Fitting a nanobody to a death-on-curing family toxin

This site poses a problem of mixed chemistry: its helices and loops present greasy side chains right beside charged ones. A binder must cover the nonpolar surface without burying a charge that has no partner. The target is a bacterial death-on-curing family toxin from a type II toxin-antitoxin system, and the binder is a nanobody with three binding loops, CDR1 to CDR3. Every structure and every verdict on binding here comes from computation, not experiment.

Target sequence: MNAEQPEFLFREILDVLQERSLHLFGGLRGVRDDGLIHSALASAENALFYGGGDLFDVAAAYAFHLAQAQAFFDGNKRTAVAAMLVFLEGNGVHVSNTHDDAIYDAIIAFAERRMGKAELAAFLRQSAGQM

Starting nanobody: QVQLQESGGGLVQAGGSLRLSCAASGTPYFPLRMGWYRQAPGKEREFVAAINLFGRTNYADSVKGRFTISRDNAKNTVYLQMNSLKPEDTAVYYCAVRMLPIGGLTVKRYWGQGTQVTVSS

Backbone model:
Amino acid sequence: MNAEQPEFLFREILDVLQERSLHLFGGLRGVRDDGLIHSALASAENALFYGGGDLFDVAAAYAFHLAQAQAFFDGNKRTAVAAMLVFLEGNGVHVSNTHDDAIYDAIIAFAERRMGKAELAAFLRQSAGQM
Amino acid sequence: QVQLQESGGGLVQAGGSLRLSCAASGTPYFPLRMGWYRQAPGKEREFVAAINLFGRTNYADSVKGRFTISRDNAKNTVYLQMNSLKPEDTAVYYCAVRMLPIGGLTVKRYWGQGTQVTVSS
């Protein structure tokens, strides 16, 4: 394994994140389309391998593609945001505590399509530099 | 509220072994990095070992080859197997967990209350 390559998320992490989100907030368990989950995970990895991006581009791609795919019956947006944060933190990047309200506002703008993948990545990159 | 409960500390002779456990309970959350720190009297708290959600481990040089960290994600529990203990391992051992509360945007670090490990000559 290349020590410079990040650890990528795998399907079981997403299942746990969705399950725990539904436990707190309710909603229908299960997966609408497995293929959409696999496509979203692959698209996020491609942000690094083919898009010339960094860890923050991958994290933003997780949020974007998982939220857009709607592969789960419920909890897609919460799962997408959690996956983004889990990827960064799991790879040693800390983006929390100093910008909680700003992170929330960025995620809302992103979900409402007022912010794109590249802008979300830039925001995350700036937020981590202040940690 | 998240709570961390350490157990397994005690008194042991040099060369002996102990196994520490730390179980997390409370509001649903997703543990990212789990680890152990220790603090001897009059000294600063120091890193011992950590394990991330992917199973990758890090150890302080002073414990490599003697201590093994592992985790059970189903039980939200981290373990520290301590072998070949030396008197200089005497300290209060603290569990530390970085976790994302489900539904939250803030990863937080939580500390246990500590468990005493005493290694006699």

Numbering is sequential along each chain, with no antibody scheme. All changes are to the nanobody. Each design is built on and compared with the baseline, the best design so far, and its changes carry forward only if it becomes the new baseline.

1. Would N52Y, in CDR2, make predicted binding worse or better? Neither. The asparagine only grazes target G90, while the tyrosine reaches target G92 and M131. The pose shifts, however: binder Y29 trades its backbone hydrogen bond to target R20 for side-on contact, binder F30 leaves target V86, and binder R56 loses its salt bridge to target E7. Gains and losses appear to cancel, and the baseline stays.

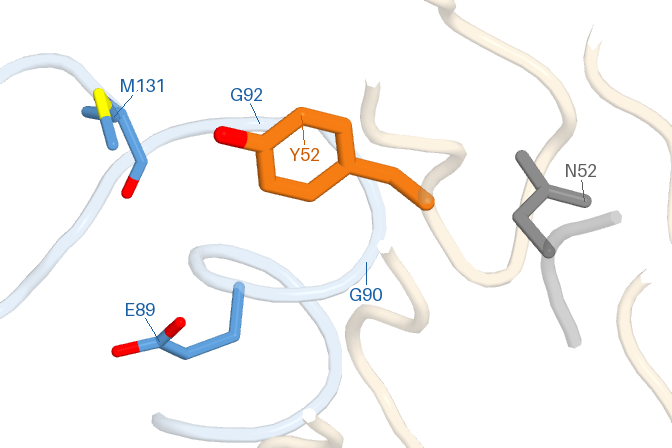
N52Y beside target E89, G90, G92 and M131, with the old side chain gray, the new one orange and target residues blue. Throughout, dashed lines are the polar contacts of just the one model drawn; a bond that most other predictions lack is treated as absent in the text.

2. If CDR3 acquires R98Y, I102K and L105I, which way does modelled binding move? Sharply downward, with no reliable pose. In the baseline, R98 forms a salt bridge with target E89 and a hydrogen bond with H94, I102 lies against target R20, S21 and L24, and L105 meets target Y104. Tyrosine cannot keep the salt bridge, and lysine brings positive charge near R20. Either could be costly.

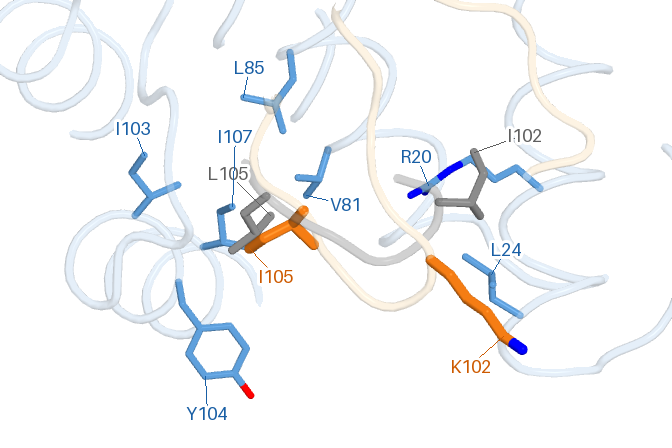
L105I and I102K with target R20, L24, V81, L85 and Y104.

3. True or false: F54M, in CDR2, strengthens predicted binding. False; it weakens, and the model no longer places the binder with confidence. The phenylalanine rests against target E7, F10 and G90. Methionine is also nonpolar, so this lone change suggests that the shape of a broad, rigid ring matters here.

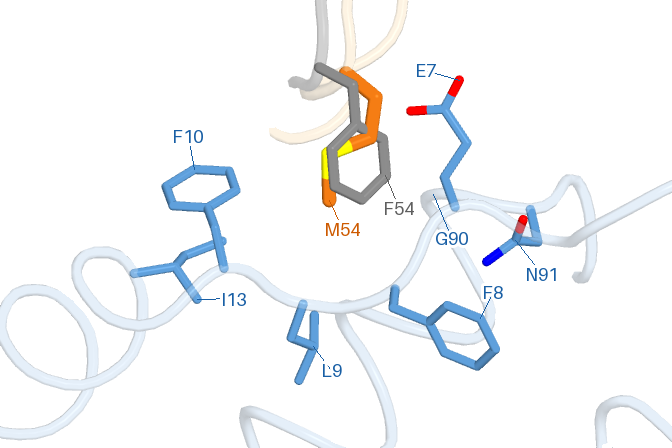
F54M with target E7, F8, L9, F10 and G90.

4. Say we put P31Y into CDR1 and R98E and L100Q into CDR3: a computed gain, a loss or no real change? A loss, and the pose becomes uncertain. Binder P31 only skims target R20, so it has little contact to lose. More probably, glutamate at 98 repels target E89, its former partner, or polar glutamine suits target A82 and L85 less well than leucine does.

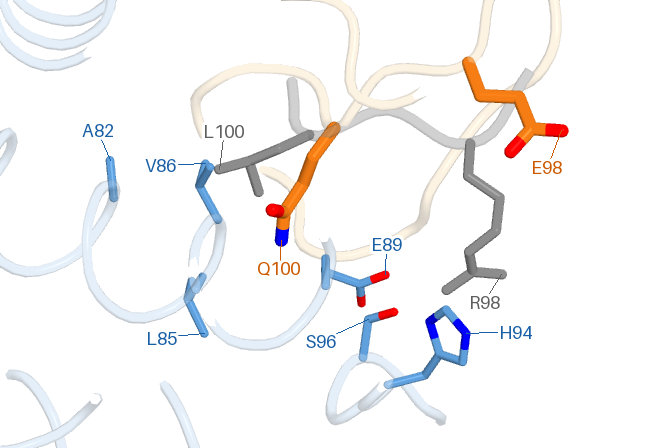
L100Q and R98E with target A82, L85, E89 and H94.

5. With L32E in CDR1, would you expect a stronger or weaker binder? Much weaker by prediction, with no dependable pose. The leucine covers target V86 and lies alongside E89. Glutamate would put a charge on that nonpolar valine, next to another acid, which probably explains why one change costs so much.

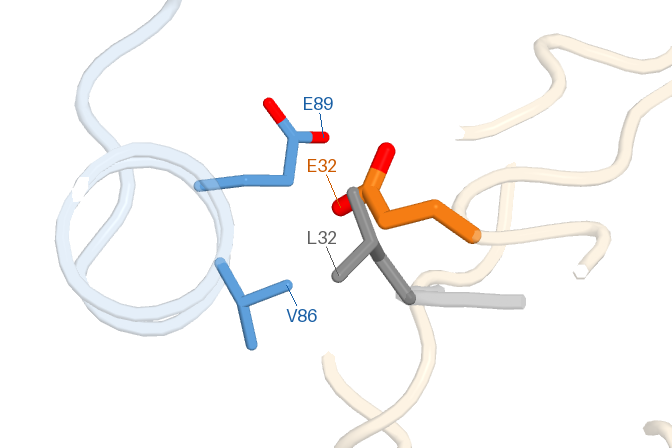
L32E with target V86 and E89.

6. Would F30M in CDR1, N52F in CDR2 and G104R in CDR3 leave modelled binding worse or better? Far worse, and no convincing pose emerges. Binder F30 spans target V16, L17 and V86, whereas N52 makes only marginal contact and G104 nothing lasting. Since design 1 tolerates a ring at 52, suspicion falls on losing the F30 ring or crowding the loop with arginine.

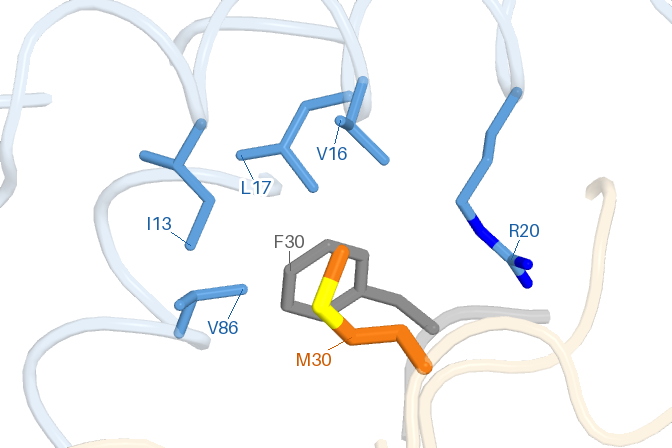
F30M with target I13, V16, L17, R20 and V86.

7. If CDR1 takes on P28Y and F30K, where does predicted binding go? Down, again without a trustworthy pose. Binder P28 sits lightly by target H23 and L24. Lysine at 30 would bring a charge to the greasy patch of target V16, L17 and V86, a likely mismatch, though losing the stiff proline may also matter.

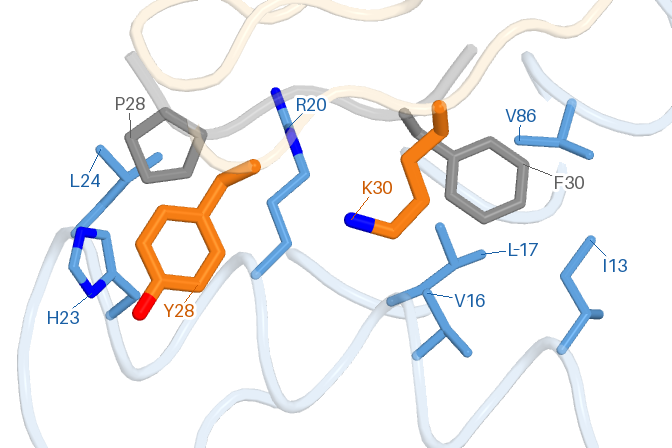
F30K and P28Y with target V16, L17, R20, H23, L24 and V86.

8. True or false: L53N in CDR2, with M99A and V107I in CDR3, improves computed binding. False; binding gets weaker and the pose is unresolved. Binder L53 brushes target I13 and V86, M99 has no regular partner, and V107 leans on target E89. Asparagine may be too polar for that nonpolar pair, but its effect cannot be separated from the others.

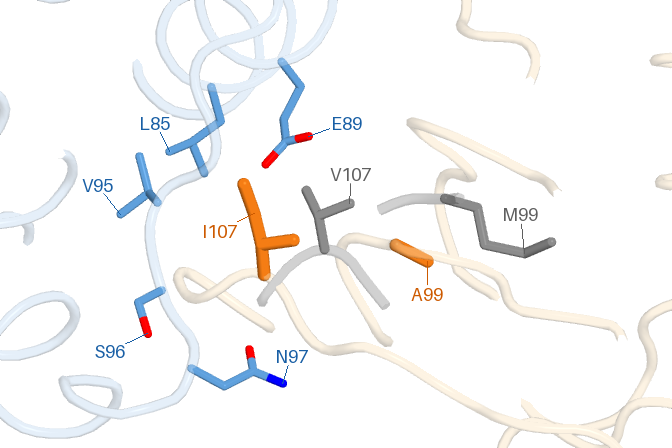
V107I and M99A with target L85, E89, V95, S96 and N97.

9. Say we make Y29F in CDR1: is the prediction a gain, a loss or no real change? A gain, and this becomes the baseline. Both residues form the same backbone hydrogen bond to target R20. Nearby, binder F30 adds contact with target I13, and binder L53 settles onto target V86. The benefit seems indirect, and the contacts do not show why removing a hydroxyl produces it.

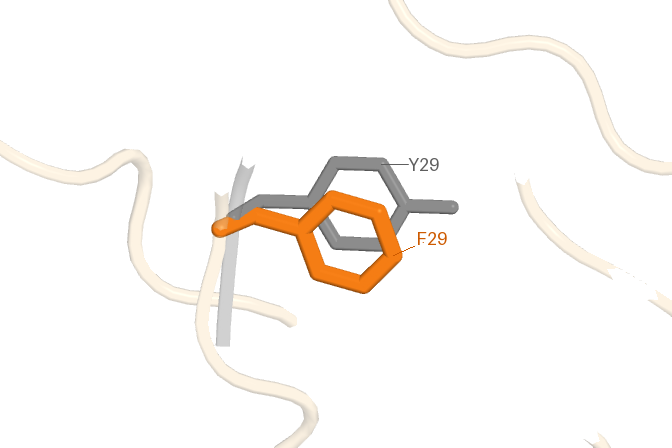
Y29F, with no target residue near enough to be drawn.

10. With L53V in CDR2 and L105F in CDR3, is the modelled binder stronger or weaker? Stronger, and both changes enter the baseline. Valine keeps target I13 and V86 while giving up G90. Phenylalanine keeps the leucine's contacts with target I103 and Y104 and adds V81 and L85, although binder L100 slips off target A82. Fuller coverage of nonpolar surface by the ring is a plausible reason, but neither change is tested alone.

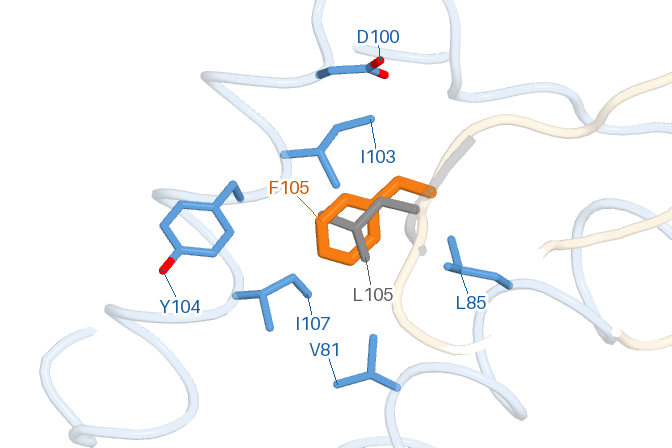
L105F with target V81, L85, I103, Y104 and I107.

11. Would F30Y in CDR1, plus I102R and T106H in CDR3, make predicted binding worse or better? Far worse. Tyrosine loses target I13 and picks up R20. Arginine keeps target L24 but leaves R20 and S21, perhaps through charge repulsion. Histidine touches target D100 without the threonine's hydrogen bond. A new hydrogen bond from binder N52 to the backbone of target G90 apparently cannot compensate.

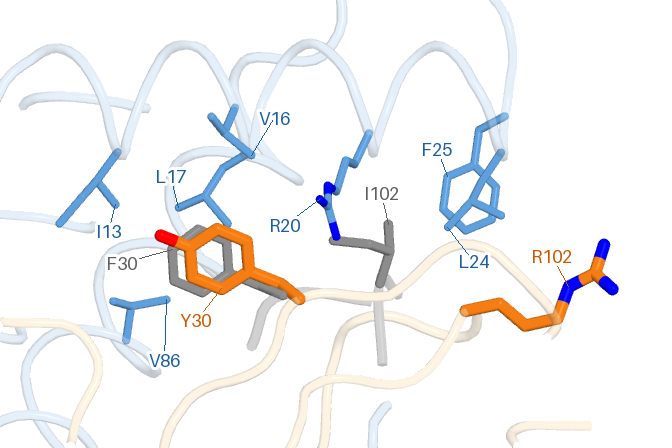
F30Y and I102R with target I13, V16, L17, R20, L24 and V86.

12. If the baseline acquires P28V in CDR1 and L100I in CDR3, which way does computed binding move? Downward. Valine makes only glancing contact with target L24, where proline now sits firmly, while isoleucine keeps the leucine's contact with target L85. Binder F29 moves against target L17, R20 and S21 as binder I102 loses R20 and S21 and binder F30 loses target I13. These mild substitutions seem to reseat the loops less favorably.

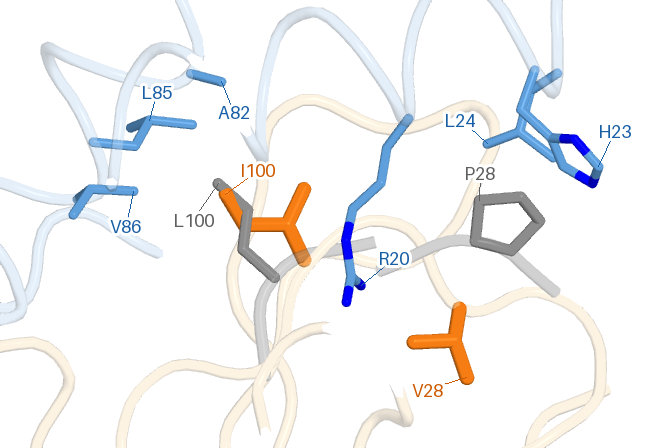
L100I and P28V with target R20, H23, L24, A82, L85 and V86.

13. True or false: M99L, G104D and T106S, all in CDR3, strengthen predicted binding. True, and all three join the baseline. The changed residues themselves explain little: 99 still has no lasting contact, D104 grazes target D100 where glycine grazed L85, and serine loses the hydrogen bond to D100. The loop may simply sit better. Binder I102 gains a backbone hydrogen bond to target R78, binder L100 regains target A82 and binder P28 meets target R20, though binder F105 leaves target I103 and Y104.

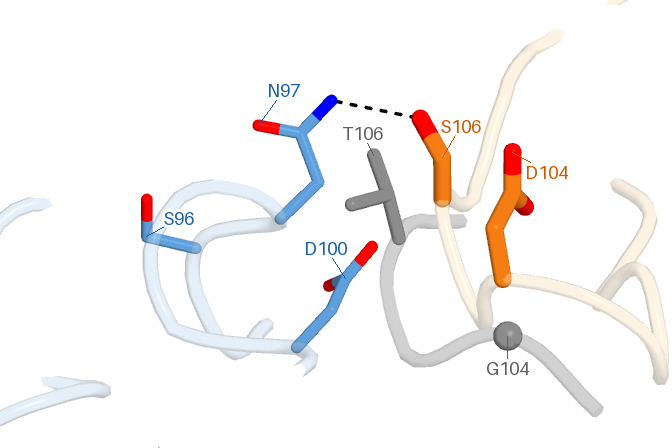
T106S and G104D with target S96, N97 and D100.

14. Say we introduce N52D in CDR2 with L100M and F105W in CDR3: a modelled gain, a loss or no real change? A large loss. Residue 52 still skims target G90, and methionine still covers target A82 and L85. Tryptophan keeps target V81, A82 and L85 and gains a backbone hydrogen bond to S96, but loses R78. Binder I102 also loses its bond to R78, and binder R56 its salt bridge to target E7. The bulkier ring or the added acid may be disturbing these anchors.

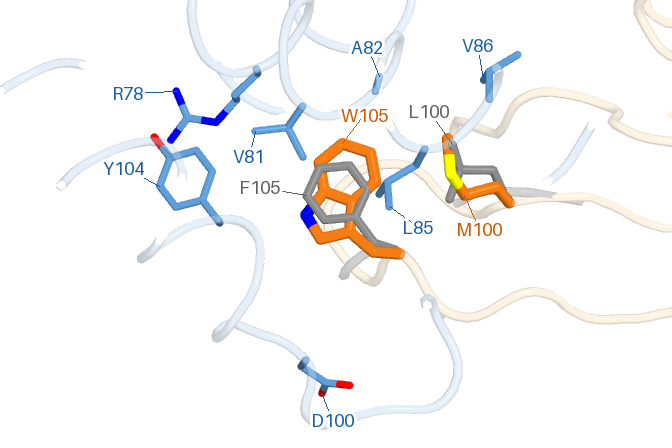
F105W and L100M with target R78, V81, A82, L85 and V86.

15. With F54Y in CDR2 and I102P and S106T in CDR3, is the predicted binder stronger or weaker? Much weaker. Tyrosine hydrogen-bonds to the backbone of target E7 and reaches F10, but gives up L9 and I13. Threonine meets target N97. Proline, short and lacking a backbone NH, loses the isoleucine's bond to target R78 and most of its hold on R20, S21 and L24. That looks the likeliest cause, although binder P28 and V53 also lose contacts.

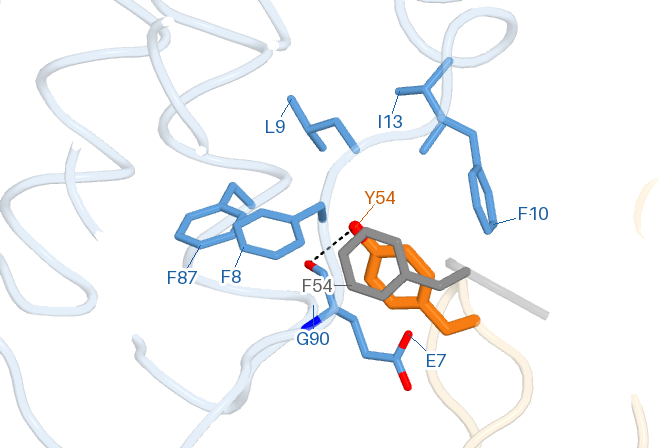
F54Y with target E7, F8, L9, F10, I13 and G90.

16. Would F29N in CDR1, with P101I and G103R in CDR3, make computed binding worse or better? Better, and this is the new baseline. Asparagine preserves the backbone hydrogen bond to target R20, so that bond needs no ring. Residue 101 has no persistent target contact before or after. Arginine keeps the glycine's backbone bond to target R78 and adds contact with L24, presumably through its carbon chain. That addition may help, but the three changes share the credit.

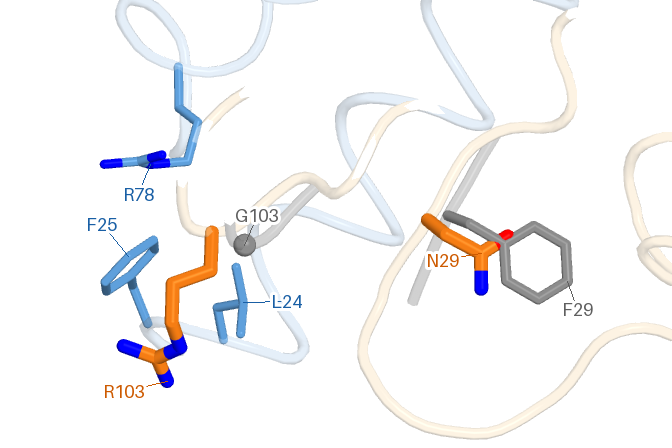
G103R and F29N with target L24, F25 and R78.

17. If the baseline takes N29D and L32H in CDR1 and I102Q in CDR3, where does predicted binding go? Steeply down. Aspartate loses the backbone bond to target R20, despite their opposite charges. Histidine keeps target E89 but leaves V86, consistent with design 5 in suggesting that 32 should be nonpolar. Glutamine retains target S21, L24 and the backbone bond to R78, but no longer lies against R20 or R78. Binder F30 also loses target I13, and binder R103 loses target L24.

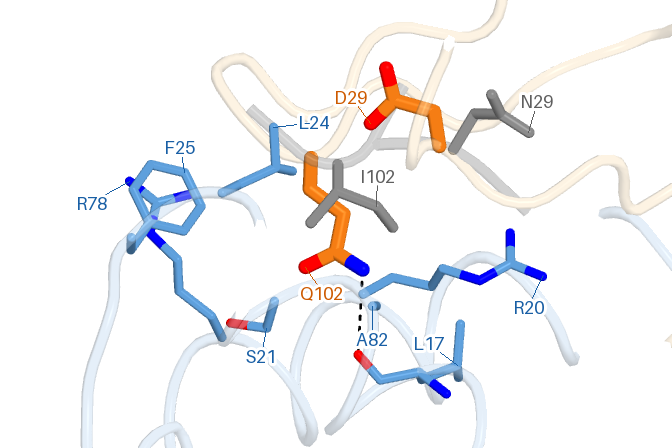
I102Q and N29D with target L17, R20, S21, L24 and R78.

Design 16 is the best overall, with a confidently modelled interface and far better predicted binding than the start. Relative to the start, it carries Y29N, L53V, M99L, P101I, G103R, G104D, L105F and T106S.

Final nanobody: QVQLQESGGGLVQAGGSLRLSCAASGTPNFPLRMGWYRQAPGKEREFVAAINVFGRTNYADSVKGRFTISRDNAKNTVYLQMNSLKPEDTAVYYCAVRLLIIRDFSVKRYWGQGTQVTVSS

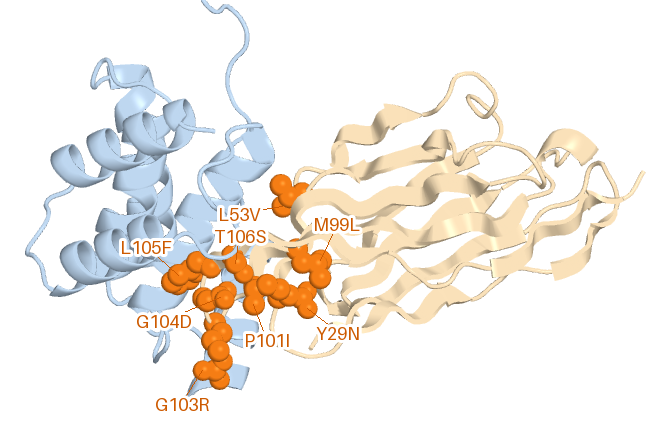
The final complex, with the target pale blue, the binder pale orange and side chains that differ from the start as orange spheres.

The predictions favor close nonpolar coverage of this target's helices. Binder F30, L32 and V53 share the patch around target I13, V16, L17 and V86. Binder L100 and F105 cover the one around target V81, A82 and L85, while binder P28 and I102 lie against target R20 and L24. Phenylalanine at 54 suits the target loop from E7 to L9, together with G90.

Polar contacts complete the modelled interface. Binder R56 pairs with target E7, and binder R98 with target E89 and H94. Target R20 forms hydrogen bonds with binder N29 and framework residues N73, A74 and N76, and target R78 forms backbone bonds with binder I102 and R103.

The clearest predicted things to avoid, each tested alone, are an acid at binder position 32 and methionine in place of the ring at 54. Evidence from combined changes also argues, less firmly, against replacing P28, F30, R98, L100 or I102, and against enlarging F105 to tryptophan. Positions 29, 99, 101, 103, 104 and 106 offer more room for variation, and the predictions favor choices that preserve the backbone bonds to target R20 and R78.